Designing a minibinder against a Bermanella Sel1 repeat protein

A methionine, flanked along its helix by an alanine, a leucine and an arginine, marked the site on this target, a Sel1 repeat family protein from Bermanella. The binder was a helical protein of 73 residues. Every structure and binding effect described here was a model's prediction, and none was measured.

Target sequence: MKYRKTRIFVGIYVKKLGDLLLARCFYFIGRLLFKTGLAGWSEKIHHFSMRQLQRSADLGFQPALLLFGQILSYRGVTPMNKRRGIEYLATLAEQSVQAQFMLAEQLVHNKEVIIPNHNPLSLYQAAAEQGHAMAALRLSQAYKDGKWGAQQDLQLAQTWSERFHQHSRLQD

Starting binder: MREEIEFYIQQKIKYRDKYYRLYAKAEKIPDPKKKEEAIKAALEKVLNEMSDDPSLSESERLEVAYLKRQLKK

Each variant was built on and compared with the reference, the best design up to that point. Substitutions always refer to the binder.

Variant 1. E4A/E63K replaced two glutamates. E4, in helix 1, had hydrogen-bonded to target Q98. E63, in helix 4, had rested against target M134 and L137, formed a salt bridge with R138 and hydrogen-bonded to Q141. The pair was predicted to impair binding severely, and no reliable complex emerged. A lysine facing R138 probably turned attraction into repulsion, though E4A may have contributed.

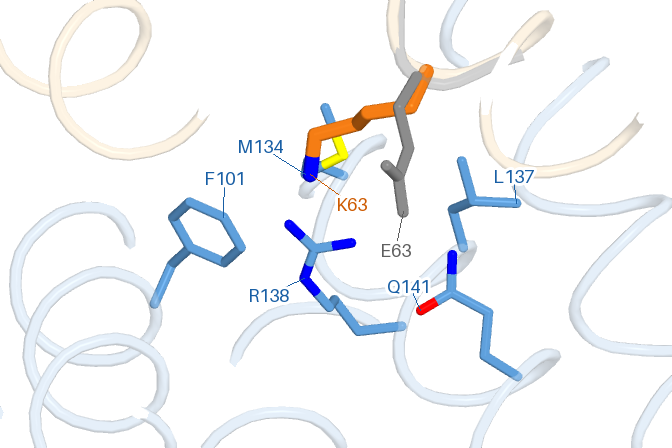
E63K overlaid on the earlier pose near target M134, R138 and Q141, with the old side chain gray, the new one orange and target residues blue. Only one of the repeated predictions is pictured each time, with dashes for its possible hydrogen bonds; the text follows the consensus of the predictions, so the two can differ.

Variant 2. F7N removed an aromatic ring in helix 1 that had lain against target Y74, Q106 and H109. The modelled interaction got much stronger, and this became the reference. N7 kept only the Y74 contact, while binder Q11 also reached Y74 and binder L62 lost target F164. A smaller, polar residue may have let the helix settle better on this partly polar surface.

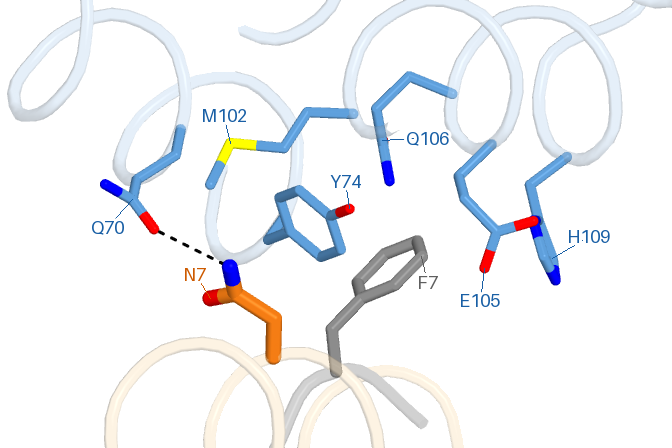
F7N beside target Y74, Q106 and H109.

Variant 3. N7S/Y23N/E63Y altered N7, which touched target Y74; Y23 in helix 2, which grazed target K35; and E63, the partner of target R138. Binding was predicted to weaken sharply, with no dependable pose. Losing the salt bridge was a plausible cause, but the substitutions could not be separated.

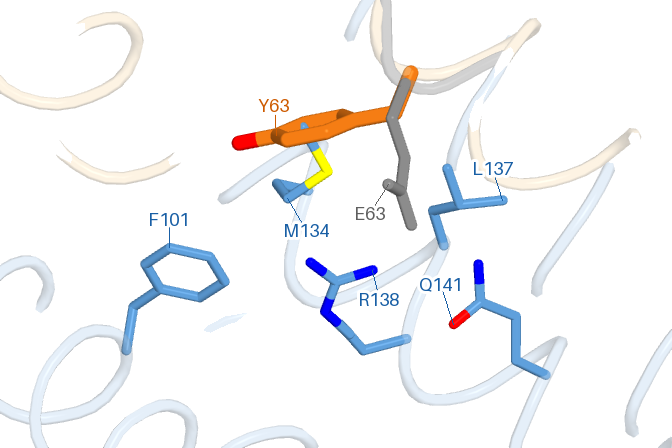
E63Y overlaid on the earlier pose near target M134, R138 and Q141.

Variant 4. Y66F took the hydroxyl off a helix 4 ring nestled among target A133, M134, F164 and S168. It was expected to hurt. F66 kept those neighbors, binder K35 gained a hydrogen bond to the backbone of target T36, and binder Q10 lost target Y74. The hydroxyl seemed to matter, although the contacts did not show why.

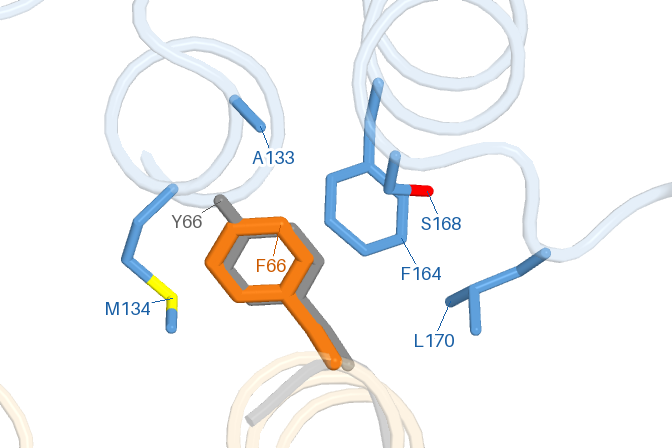
Y66F among target A133, M134, F164 and S168.

Variant 5. E63V alone replaced the glutamate that met target M134, L137, R138 and Q141. The modelled interaction got far weaker, and the binder had no convincing placement. Valine could offer nonpolar contact but neither the salt bridge nor the hydrogen bond, suggesting that E63's carboxylate anchored the interface.

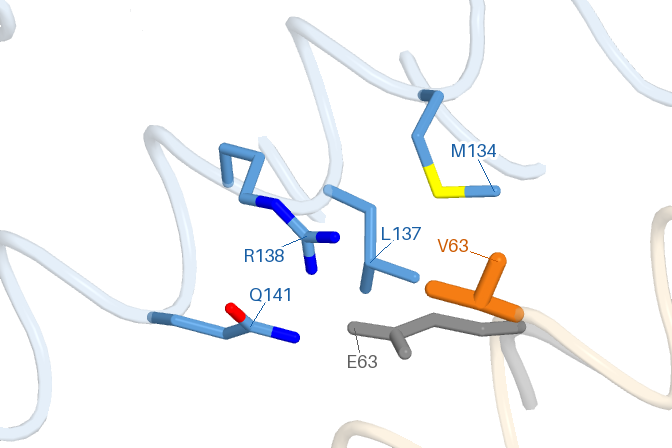
E63V overlaid on the earlier pose near target L137, R138 and Q141.

Variant 6. R69F replaced a helix 4 arginine that had formed a salt bridge with target D172. It was predicted to impair binding badly, leaving the pose uncertain. An uncharged ring was presumably a poor partner for the acidic end of the target.

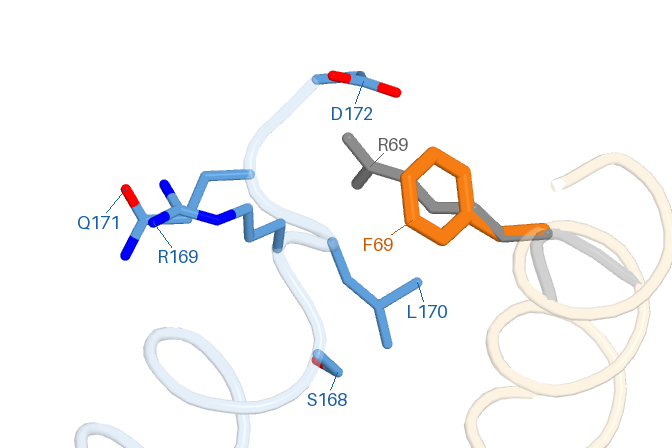
R69F overlaid on the earlier pose near target Q171 and D172.

Variant 7. Y66R put a flexible, charged side chain in place of the ring held by target A133, M134, F164 and S168. This was expected to hurt greatly, and no trustworthy complex formed in the model. The largely nonpolar patch probably accommodated charge poorly. Phenylalanine had cost less, consistent with a need for the ring.

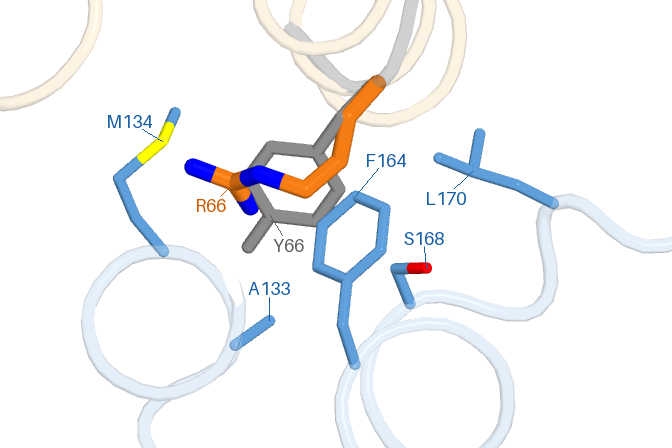
Y66R overlaid on the earlier pose near target A133, M134 and F164.

Variant 8. E4Q/Y20R/R69W changed E4, then only brushing target F101, H132 and M134; Y20 in helix 2, which had no consistent partner; and R69, paired with target D172. Predicted binding weakened drastically, without a well-defined pose. The result echoed R69F, so the lost charge pair was a likely contributor, though not isolated here.

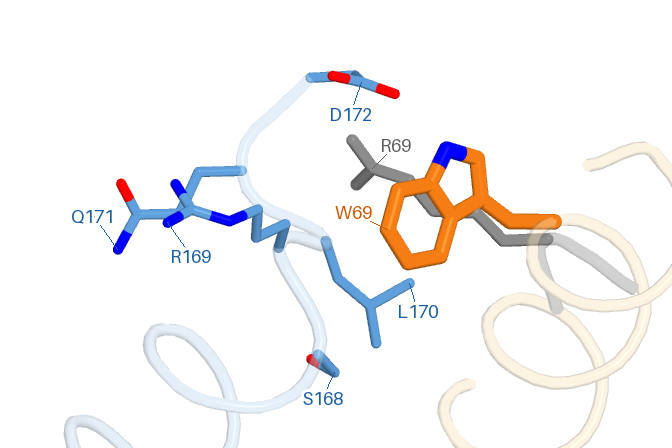
R69W overlaid on the earlier pose near target Q171 and D172.

Variant 9. N7S/L62K shortened the residue against target Y74 and put a charge in helix 4 where leucine had touched target L137. The modelled interaction got much weaker, with no credible arrangement of the chains. Lysine may have suited L137 poorly, but serine at position 7 was never tried alone and could have shared the blame.

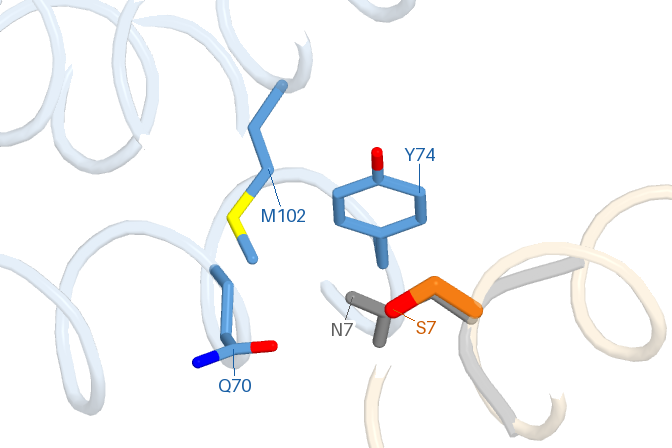
N7S overlaid on the earlier pose near target Q70, Y74 and M102.

Variant 10. E27Q/S59D changed E27 in helix 2, which skimmed target K35, and S59 in helix 4, which touched and hydrogen-bonded to target Q141. The pair was predicted to improve binding, and both substitutions entered the reference. Q27 lay against target G37. D59 stayed against Q141 and formed a salt bridge with target K144, despite the nearby negative charge of D145. Binder Q11 gained a hydrogen bond to target Q106, while E63 lost L137. The new charge pair was an appealing explanation, but either substitution could have helped.

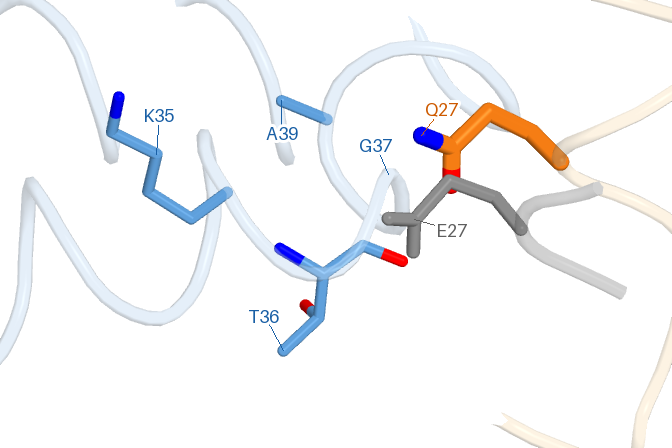
E27Q beside target K35, T36 and G37.

Variant 11. N7D/L67Y/Q70E altered N7, which by now hydrogen-bonded to target Q70 as well as touching Y74; L67 in helix 4, against target M134; and the binder's own Q70, barely reaching target S168. The combination was expected to hurt. The binder shifted, and D7 met target M102 and hydrogen-bonded to Q106, but sat near the acidic E105. Y67 kept M134, and E70 had no stable partner. Binder E4 gained contacts, but E3 lost its salt bridge with target K35, and Q11 lost Y74 and Q106. Repulsion from E105 may have helped displace helix 1.

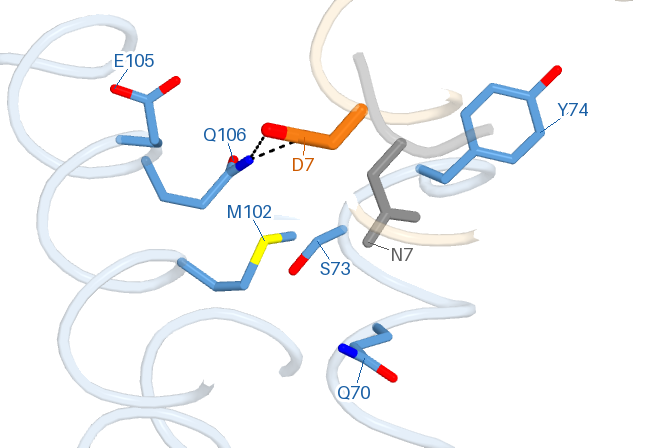
N7D among target Q70, Y74, E105 and Q106.

Variant 12. Y20I/K35E/D59L replaced Y20, which now leaned on and hydrogen-bonded to target R75; binder K35 in helix 3, which grazed target T36; and D59, paired with target K144. Binding was predicted to weaken greatly. Neither I20 nor E35 held a steady contact. L59 touched target L137 and Q141 but could not form the salt bridge, and binder E63 lost its hydrogen bond to Q141. The added nonpolar contact apparently did not repay the combined losses.

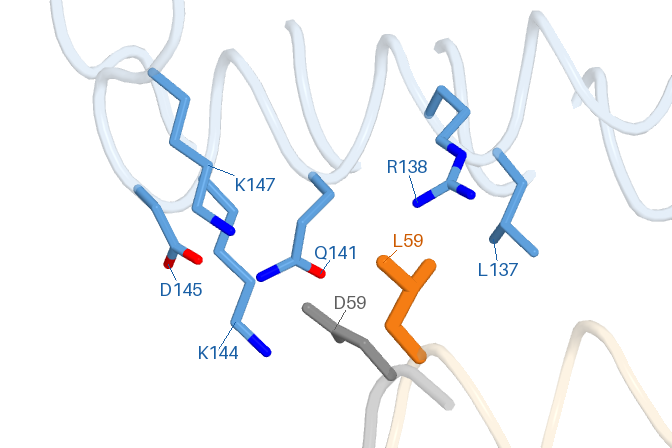
D59L near target L137, Q141 and K144.

Variant 13. Q10L/L67Y/K68R changed Q10 in helix 1, against target Y74 and R75; L67, against target M134; and K68 in helix 4, which had no lasting contact. The modelled interaction got stronger, and all three were carried forward. L10 only brushed its neighbors, Y67 kept M134, and R68 remained unengaged. Binder E4 gained contact with target F101 and a hydrogen bond to H132, and binder K73 bonded to the backbone of target Q171. Meanwhile N7 lost its hydrogen bond to target Q70, and Y20 left R75. The benefit may have been indirect. Y67's presence here also suggested that it had not been the main problem in variant 11.

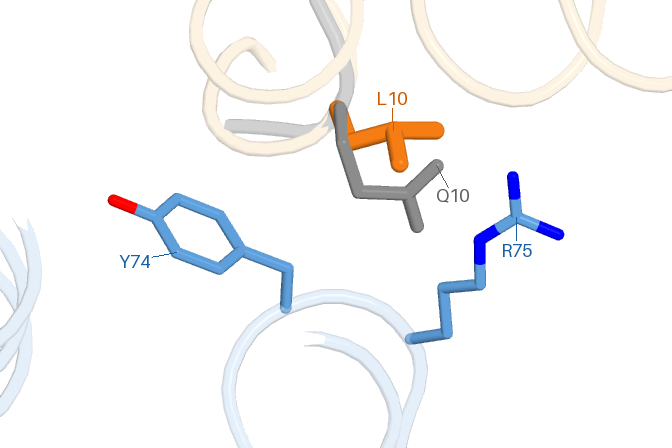
Q10L beside target Y74 and R75.

Variant 14. L10W enlarged the side chain that lightly touched target Y74 and R75. Predicted binding was essentially unchanged, so the reference kept leucine. W10 lay against both residues and hydrogen-bonded to Y74's backbone, and binder E3 and N7 gained hydrogen bonds to target Q70. However, binder K73 lost its links to target Q171 and D172. Gains at one end may have been offset at the other.

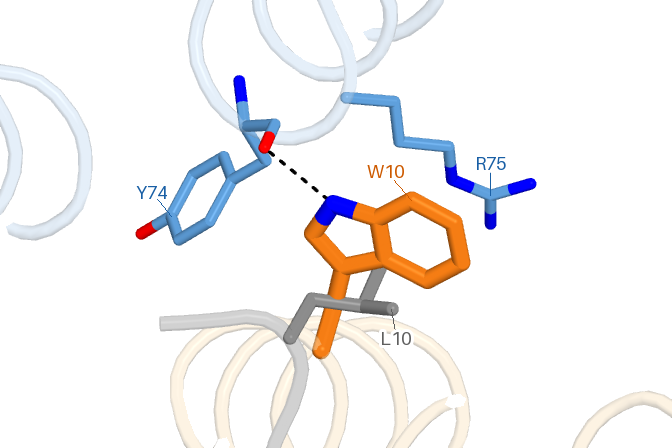
L10W beside target Y74 and R75.

Variant 15. N7D/D59E/L62F changed N7, against target Q70 and Y74; D59, paired with target K144; and L62, against target L137. Together they were predicted to impair binding markedly. D7 again approached target E105, and binder Q11 again lost Y74 and Q106. E59 lost the K144 salt bridge while staying near D145. F62 reached target F164 and H165 as well as L137. Poorly placed negative charges probably outweighed the extra packing, although the ring's own effect was unknown.

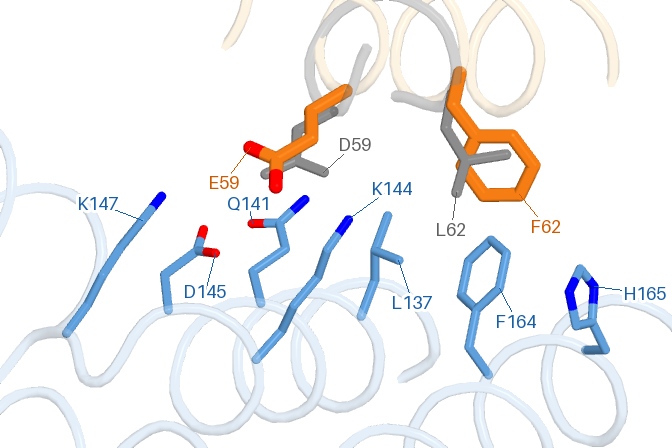
D59E/L62F near target L137, K144, D145 and F164.

The best design overall was variant 13, carrying F7N/Q10L/E27Q/S59D/L67Y/K68R. It had a confidently modelled interface and was predicted to bind far more strongly than the start.

Final binder: MREEIENYILQKIKYRDKYYRLYAKAQKIPDPKKKEEAIKAALEKVLNEMSDDPSLSEDERLEVAYYRRQLKK

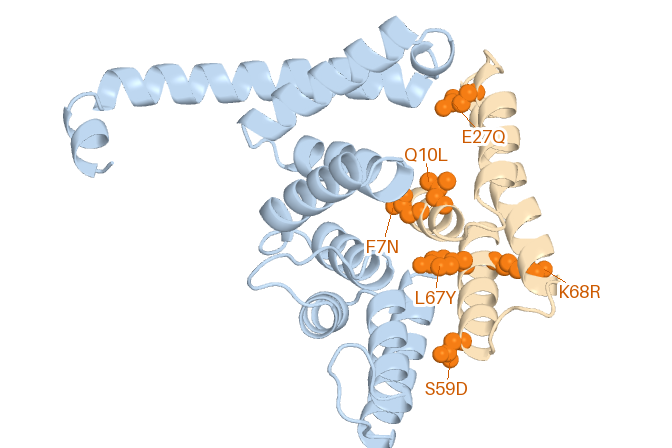
The final complex, with the target pale blue, the binder pale orange and side chains that differ from the start as orange spheres.

The predictions favored a helix 4 with glutamate at 63 for target R138 and Q141, tyrosine at 66 for the patch around M134 and F164, and arginine at 69, which had paired with D172, although binder K73 held that role in the final model. With less certainty, they favored aspartate at 59 for K144 and leucine at 62 for L137, while position 67 accepted leucine or tyrosine against M134. In helix 1, they favored a small, neutral asparagine at 7, with Q11 reaching target Y74, Q106 and H109; position 10 accepted leucine or tryptophan. They argued against removing the charges at 63 and 69, placing a charge at 66 and, more tentatively, bringing an acid at 7 close to target E105.